# Designing a minibinder against a tetratricopeptide repeat protein

The target is a tetratricopeptide repeat protein from Comamonadaceae.

Target sequence: MDPRAQKEAQLTEALNAYAEGQFDEAIVKLTPLADAPELPLTLQIKARKFMAFSHCAAGRPRPCRQQFELALEQDPTFQLTEAEKGHPVWGREFINARNAARSKRNTRKTS

Starting binder sequence: MSEEEKEELKEIRKALGKIYNKLLKILDKLSKKKKLSEKEKKKIEKIKEAIIIAQEMIQEIRKML

Structure prediction before any mutation:
């Protein structure tokens, strides 16, 4: 048995649900993957990114922003592509999340 | 509202989600091009407007269900 392969298959299923416009179903499938220790950080971040995309698509901008904030906490180097940053639905939420994460670091660590 | 009407709304929401994702794919391809004509830039703005409308429709249907 390969638990990583099982989690990767679950990720594929979740991304298919997202592609089919089933955003809440995608979130349910992605939730256990975003913190799954069996997955490399890159796939954990990918799961959290698509949770954010799904929340925004479903009309829930605050949960969308929160998932981007969590992704930035897991990996401060997390970035969207230039094309993804320009998306009219989640682009602003990502900018807001990045600004919040940067402000948090400035008040604690840098001056 | 009947069970048949609810199922029709769920099918419409699913179709809107597919349309939303197809529009995002087109926007992604266009946004990666380094040389965009003025017509292409206008199409990008219209695609962005269409994405917002689709998302708003998805949200409204979710409220009905």
């Amino acid at each position: 048995m390969d638990p990583r392969a099982q989690k990767e298959a679950q990720l594929t299923e979740a991304l298919n649900a997202y592609a089919e416009g089933q955003f809440d179903e995608a979130i349910v499938k992605l939730t256990p993957l975003a913190d799954a220790p069996e997955l490399p950080l890159t796939l954990q971040i990918k799961a959290r990114k698509f949770m954010a995309f799904s929340h925004c698509a479903a009309g829930r901008p605050r949960p969308c922003r929160q998932q981007f904030e969590l992704a930035l906490e897991q990996d401060p180097t997390f970035q969207l592509t230039e094309a993804e940053k320009g998306h009219p639905v989640w682009g602003r939420e990502f900018i807001n999340a990045r600004n919040a994460a940067r402000s948090k670091r400035n008040t604690r660590k840098t001056s | 509202m009947s069970e048949e009407e609810k199922e029709e709304l769920k099918e419409i929401r699913k179709a809107l989600g597919k349309i939303y994702n197809k529009l995002l794919k087109i926007l992604d391809k266009l946004s990666k091009k380094k040389k965009l004509s003025e017509k292409e830039k206008k199409k990008i703005e219209k695609i962005k407007e269409a994405i917002i409308i689709a998302q708003e429709m998805i949200q409204e249907i979710r409220k009905m269900l």

Every structure here, and every verdict on whether a change helps, harms or preserves binding, is computed rather than measured.

## The binder's two helices

Trial 1 swaps D28A in the binder's first helix and I52V and Q59S in its second. The starting design cannot be placed reliably on the target, so the old residues have no assignable contacts. Against the target, the new form is predicted to perform better, and it becomes the reference, the design on which further swaps are made. Binder Val52 rests on target Pro88, Ala28 grazes target Ala83, and Ser59 brushes target Ala58 and Gly59. All three side chains are smaller than before, which may let the helices approach more closely, but no single swap can be credited.

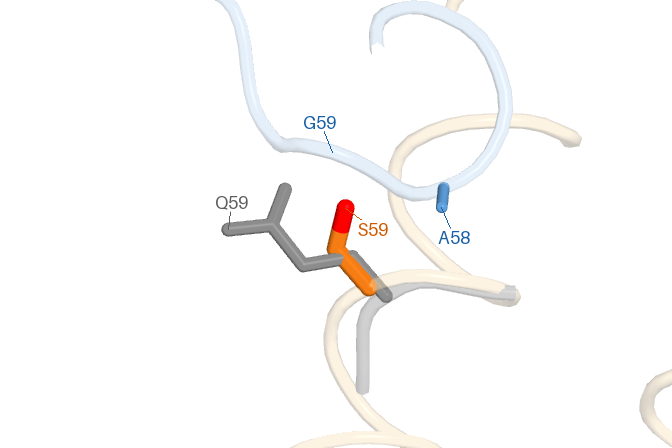
Q59S beside target Ala58 and Gly59, with the old side chain gray, the new one orange and target residues blue. Each close-up shows one of several predicted models, with close polar atoms joined by dashes; some don't hold up in repeat predictions, and the text doesn't count them.

## Around the target's Tyr18 to Phe23

Trial 2 combines K18E, N21S and S59A. Binder Lys18 forms a salt bridge with target Glu20, and Ser59 has only its glancing contacts. Binder Asn21 lies against target Tyr18, hydrogen-bonding to it and to the backbone of Tyr18 and Ala19. Carrying these swaps, the modelled complex appears far less stable than the reference, with no dependable binding position. Glutamate would face a like charge, and serine is probably too short to reproduce the amide's bonds.

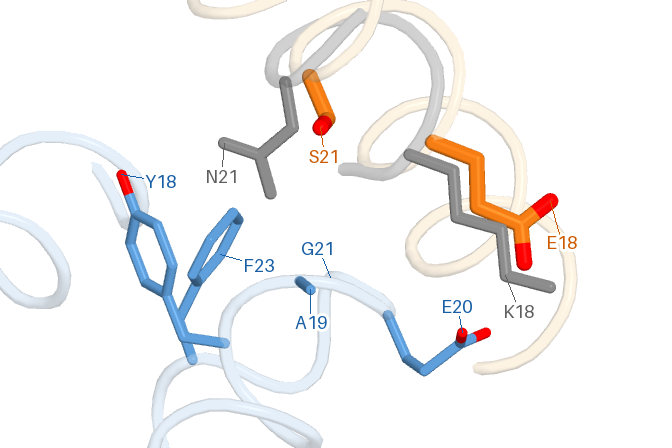
N21S and K18E, laid onto the reference pose, near target Tyr18, Ala19 and Glu20.

Trial 3 makes Y20M, N21D and L27I. Binder Tyr20 sits against target Phe23, Ala57 and His87, Asn21 makes its hydrogen bonds, and Leu27 skims target Pro88. Predicted affinity turns out far lower, and the binder's placement becomes uncertain. Aspartate has asparagine's shape but cannot donate a side-chain hydrogen bond to a backbone carbonyl, while methionine lacks tyrosine's flat ring. Either loss could matter.

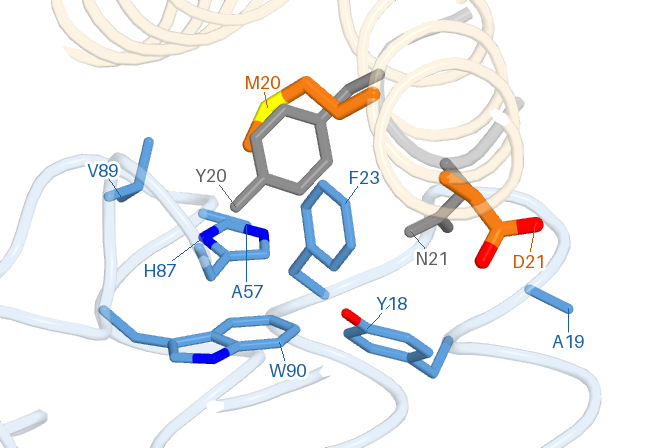
Y20M and N21D, laid onto the reference pose, near target Tyr18, Phe23 and His87.

Trial 4 introduces G17A, E49K and S59I. Binder Gly17 lightly meets target Gly21 and Phe23, Glu49 has no lasting partner, and Ser59 borders target Ala58 and Gly59. For binding, the set is predicted to be detrimental, and no reliable arrangement emerges. Two of the swaps add bulk where small residues lie near the target, so crowding is a plausible cause.

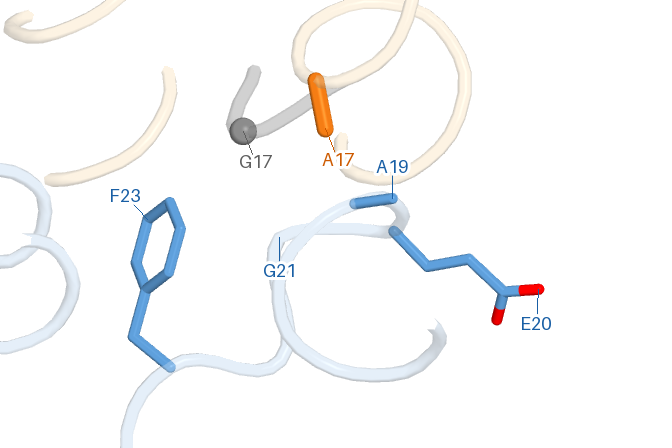
G17A near target Gly21 and Phe23.

Trial 5 tests N21L, K48L and I51T. Binder Asn21 bonds to target Tyr18 and Ala19, while Lys48 and Ile51 both lean on target Pro88. Relative to the reference, the swaps make the computed interaction far weaker and leave its geometry unresolved. Leucine is about the size of asparagine, but its side chain cannot hydrogen-bond. Threonine also offers the proline ring less nonpolar surface than isoleucine does.

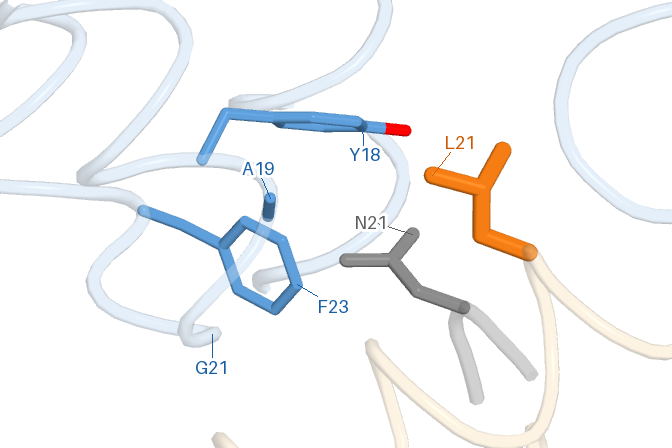
N21L, laid onto the reference pose, beside target Tyr18 and Ala19.

Trial 6 brings together K14S, G17Y and R62L. Binder Lys14 lies along target Gln22, and Gly17 is close to target Gly21 and Phe23. Binder Arg62 hydrogen-bonds to the backbone of target Ala58 and touches the like-charged Arg60. The variant's predicted interaction loses much strength against the reference, and it finds no convincing position. A tyrosine ring may not fit where glycine sat, and leucine removes the charge repulsion only by giving up the hydrogen bond.

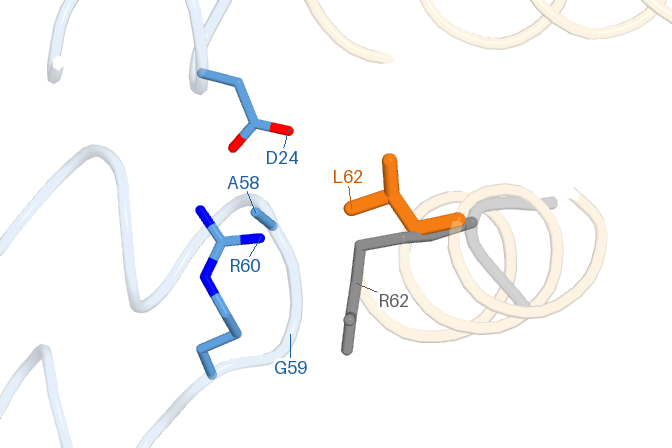
R62L, laid onto the reference pose, near target Ala58, Gly59 and Arg60.

## The target's Gly86 to Trp90 and neighbouring contacts

Trial 7 makes E4K, L24S and L27Y. Binder Glu4 has no regular contact, Leu24 rests against target His87 and Trp90, and Leu27 just reaches target Pro88. Against the target, this form is predicted to perform far better, and it becomes the reference.

Binder Ser24 now hydrogen-bonds to target His87. Binder Tyr27 covers target Gly86 and His87 and bonds to the Gly86 backbone, while Lys4 remains unengaged. Elsewhere, binder Tyr20 gains target Val89 and Trp90, and Asn21 gains target Phe23. The likely explanation is that the loop's polar groups find partners while the smaller residue at 24 lets its neighbours settle in, though the swaps are not tested separately.

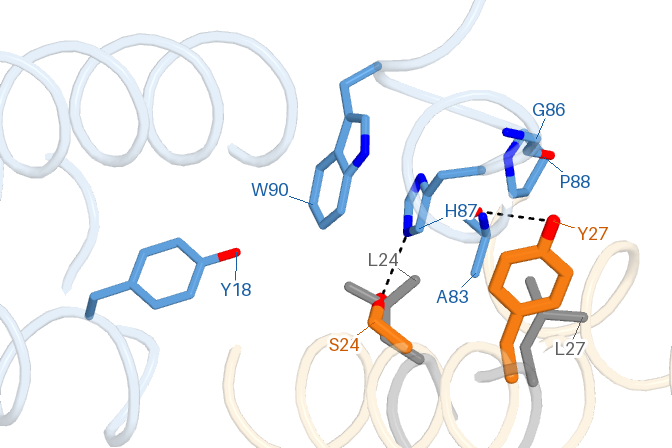
L24S and L27Y near target Gly86, His87 and Trp90.

Trial 8 combines Y27T, S59D and R62A. Binder Tyr27 holds the Gly86 loop, Ser59 brushes target Ala58 and Gly59, and Arg62 now bonds to the backbone of both those residues. Carrying these swaps, the modelled complex appears far less stable, and its arrangement is undetermined. Threonine keeps a hydroxyl but probably lacks the reach, and alanine cannot replace arginine's bonds, so both helices may lose an anchor.

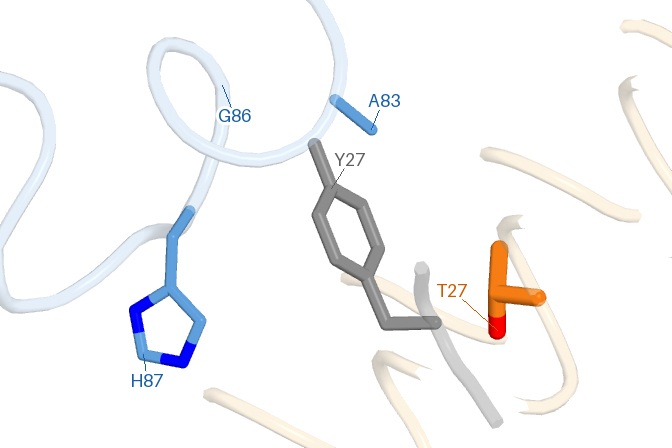
Y27T, laid onto the reference pose, near target Gly86 and His87.

Trial 9 tests K18E, V52A and S59T. Binder Lys18 pairs with target Glu20, Val52 contacts target Pro88, and Ser59 skirts target Ala58 and Gly59. Predicted affinity turns out lower. Binder Glu18 still touches target Glu20, without the salt bridge, Ala52 loses the proline, and Thr59 only grazes target Gly59. Charge repulsion and lost packing probably share the cost. The binder stays in place, suggesting that K18E alone may not explain trial 2.

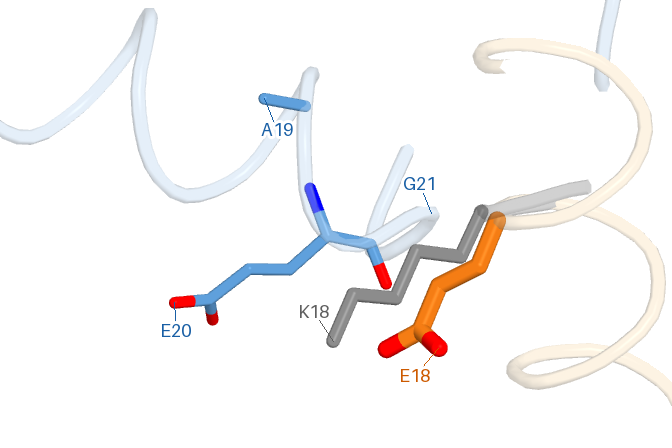
K18E beside target Glu20.

Trial 10 introduces N21K, I51L and I58E. Binder Asn21 engages target Tyr18, Ala19 and Phe23, Ile51 sits on target His87 and Pro88, and Ile58 lightly contacts target Phe23, Ala57 and Ala58. For binding, the combination is predicted to be strongly detrimental, with no trustworthy placement. Lysine can donate hydrogen bonds but may be too long for asparagine's niche, and glutamate brings a charge to a nonpolar patch.

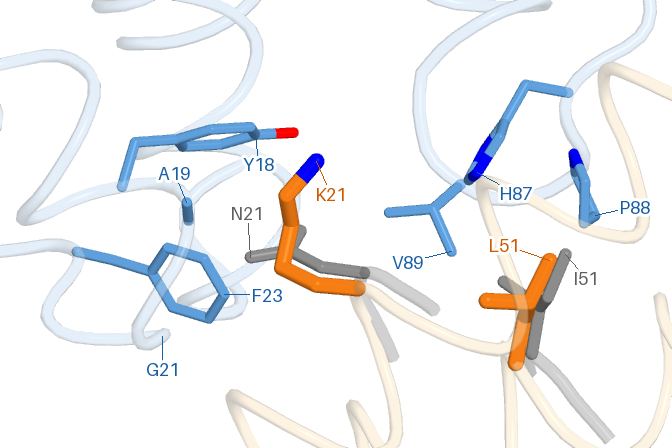
N21K and I51L near target Tyr18, Ala19, His87 and Pro88.

Trial 11 makes K14W, Y27R and K48R. Binder Lys14 runs along target Glu20 and Gln22, Tyr27 covers target Gly86 and His87, and Lys48 meets target Pro88. Relative to the reference, the swaps make the predicted interaction far weaker, and the docking is unclear. Tryptophan may suit its polar neighbours poorly, and flexible arginine is unlikely to reproduce the fit of tyrosine's ring.

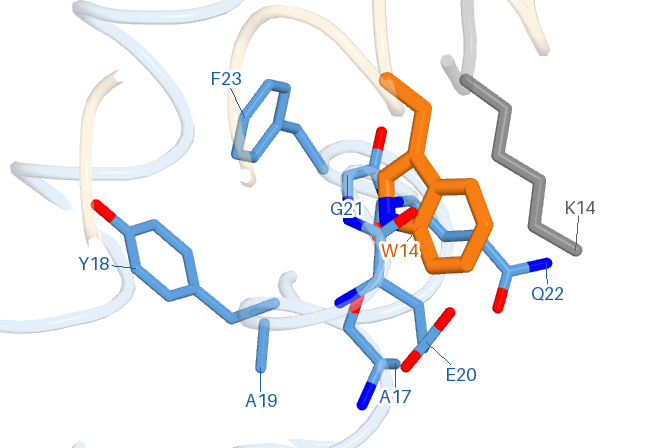
K14W, laid onto the reference pose, near target Glu20 and Gln22.

## Between the target's Ala57 and Trp90

Trial 12 swaps K14R, Y20E and Y27F. Binder Lys14 contacts target Glu20 and Gln22, Tyr20 nestles among target Ala57, His87, Val89 and Trp90, and Tyr27 bonds to the target's Gly86 backbone. The variant's computed interaction loses a great deal of strength against the reference.

Binder Glu20 retains only target Ala57, and Arg14 only target Gln22. Binder Phe27 keeps the ring contacts but not the hydrogen bond. Binder Gln55 stops packing against target Ala57, although Ile58 closes on target Ala58. A charge in place of a ring within a largely nonpolar hollow is probably a major cost.

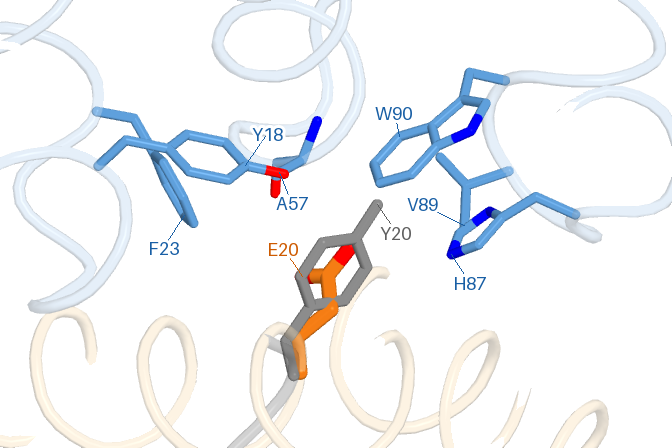
Y20E among target Ala57, His87, Val89 and Trp90.

Trial 13 combines Y20V, S59T and R62H. Binder Tyr20 occupies that hollow, Ser59 borders target Ala58 and Gly59, and Arg62 bonds to their backbone. Against the target, this form is predicted to perform far worse and cannot be positioned with confidence. Since S59T leaves the binder docked in trial 9, suspicion falls on the other swaps: valine may be too small for the hollow and histidine too short to reach the backbone.

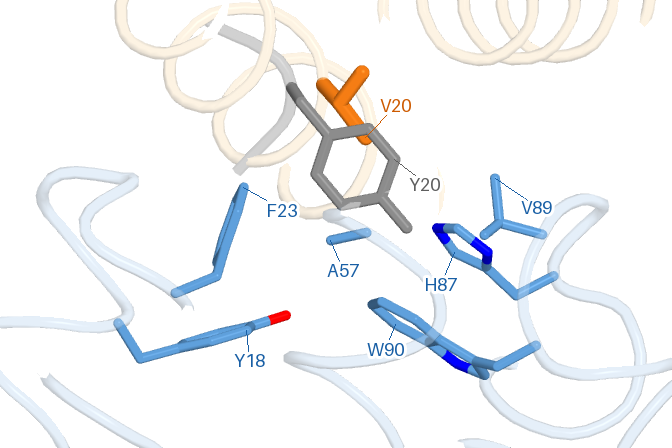
Y20V near target Ala57, His87, Val89 and Trp90.

Trial 14 tests K18N, S24H and Y27F. Binder Lys18 makes the salt bridge to target Glu20, while Ser24 and Tyr27 hydrogen-bond to target His87 and Gly86, respectively. Carrying these swaps, the modelled complex appears less stable.

Binder Asn18 only brushes target Ala19, Glu20 and Gly21. Binder His24 lies against target His87 and Trp90, and Phe27 against Gly86 and His87, but neither hydrogen-bonds. Binder Lys14, Tyr20 and Ser31 also lose target Glu20, Val89 and Ala83, respectively. Packing apparently does not make up for the missing polar bonds. The decline is milder than in trial 12, which shares Y27F, consistent with an important role for binder Tyr20.

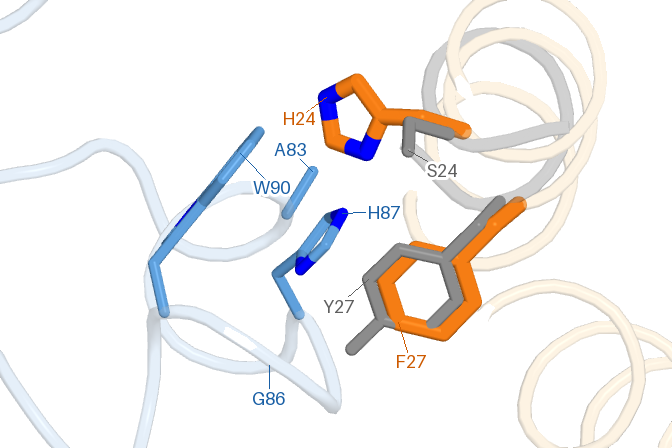
Y27F and S24H near target Gly86, His87 and Trp90.

Trial 15 introduces K14G, K18R and Y20W. Both binder lysines contact target Glu20, Lys14 also meets target Gln22, and Tyr20 fills its hollow. Predicted affinity turns out far lower. Binder Gly14 makes only faint contacts, and Arg18 touches target Glu20 without a salt bridge. Binder Trp20 picks up target Phe23 but loses Val89, and binder Gln55 loses its hydrogen bond to the target's Ala57 backbone. The larger ring may disturb the fit, though removing the side chain at 14 could also contribute.

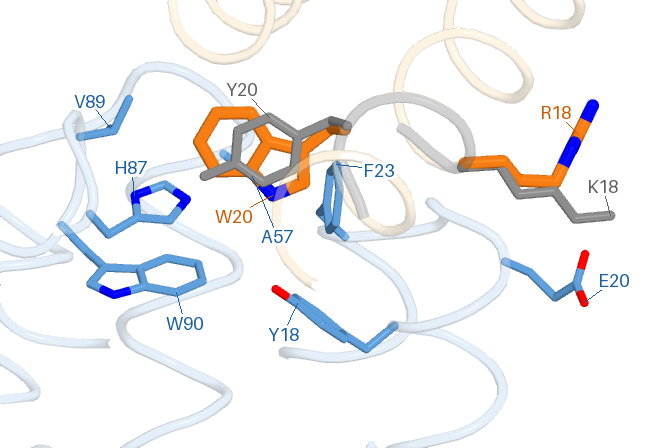
Y20W and K18R near target Glu20, Phe23, Ala57 and Trp90.

## Along the target's Glu20, Ala83 and Pro88

Trial 16 makes K18R, A28L and I58L. Binder Lys18 pairs with target Glu20, Ala28 grazes target Ala83, and Ile58 skims target Phe23, Ala57 and Ala58. For binding, the set is predicted to be roughly neutral, so the reference is retained.

Binder Arg18 keeps the salt bridge here, suggesting that its loss in trial 15 depends on the accompanying swaps. Binder Leu28 rests on target Ala83 and Glu84, Leu58 stays in light contact, and Tyr27 adds a bond to the target's His87 backbone. The contacts do not explain why these additions bring no gain.

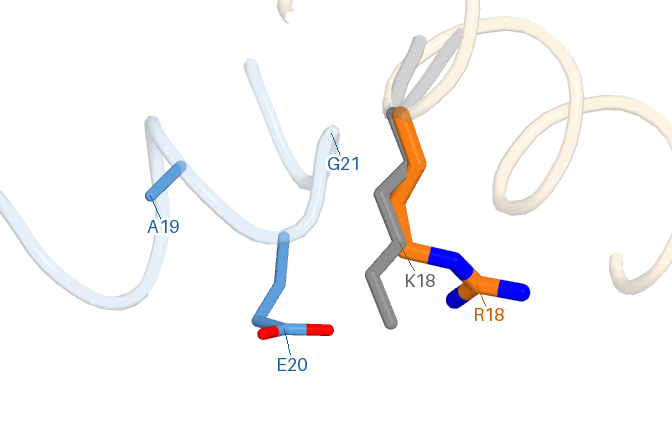
K18R beside target Glu20.

Trial 17 combines R13N, N21P and K48I. Binder Arg13 just reaches target Gly21, Asn21 bonds to target Tyr18 and Ala19, and Lys48 leans on target Pro88. Relative to the reference, the swaps make the computed interaction far weaker, leaving no clear binding mode. Proline removes the amide's bonds and tends to distort a helix, making it the likeliest cause.

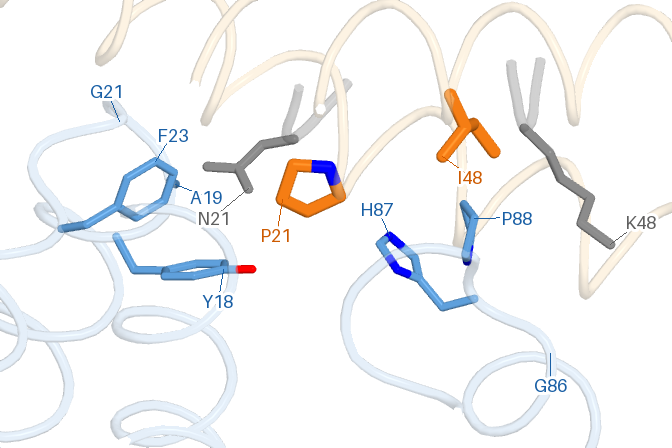
N21P and K48I, laid onto the reference pose, near target Tyr18, Ala19 and Pro88.

Trial 18 tests G17H, Y20M and K48L. Binder Gly17 lies close to target Gly21 and Phe23, Tyr20 sits between target Ala57 and Trp90, and Lys48 contacts target Pro88. The variant's predicted interaction loses much strength against the reference, and its placement is unreliable. As with alanine and tyrosine at 17, histidine may find too little room, while methionine probably fills the hollow less well than tyrosine.

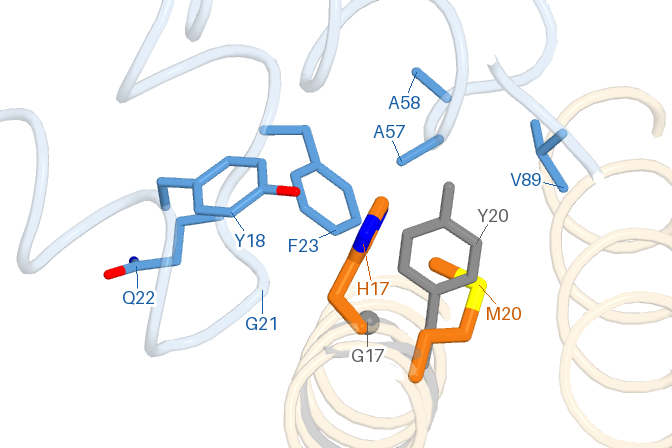
Y20M and G17H, laid onto the reference pose, near target Gly21, Phe23 and Ala57.

## What this target wants

The best design overall comes from trial 7 and carries E4K, L24S, L27Y, D28A, I52V and Q59S. It is predicted to bind far better than the starting design, with a confidently modelled interface.

Final binder sequence: MSEKEKEELKEIRKALGKIYNKLSKIYAKLSKKKKLSEKEKKKIEKIKEAIVIAQEMISEIRKML

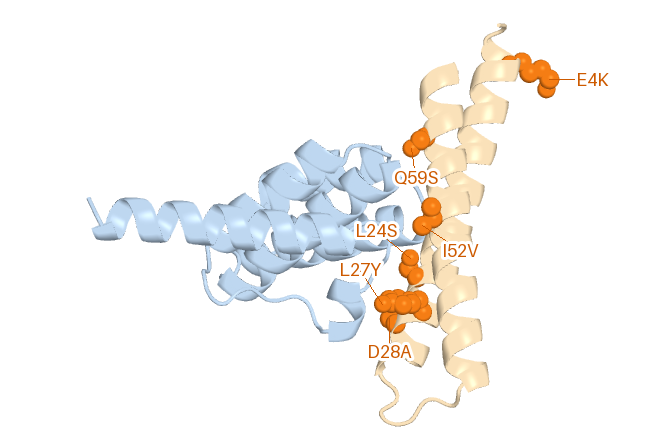
The whole final complex, with the target pale blue, the binder pale orange and side chains that differ from the start as orange spheres.

Because the swaps come in groups, preferences at individual positions remain inferences. On the binder's first helix, the predictions favor tyrosine at 20, fitted among target Ala57, His87, Val89 and Trp90, and asparagine at 21, bonded to target Tyr18 and Ala19. Every variant replacing either fares far worse. They also favor a small polar serine at 24 for target His87 and tyrosine at 27, whose ring and hydroxyl both appear useful against the Gly86 loop. Position 18 suits a positive side chain facing target Glu20, with Lys14 alongside and Ser31 meeting target Ala83 further along.

On the second helix, the predictions favor keeping binder Lys48, Ile51 and Val52 around target Pro88, and hydrogen-bond donors at Gln55 and Arg62 for the target's backbone from Ala57 to Gly59. Serine suits 59, and leucine appears tolerable at 28 and 58.

The predictions argue against adding a side chain at binder position 17, placing negative charge at 18, 20 or 21, putting proline in the first helix, and trading the interface's hydrogen bonds for packing alone.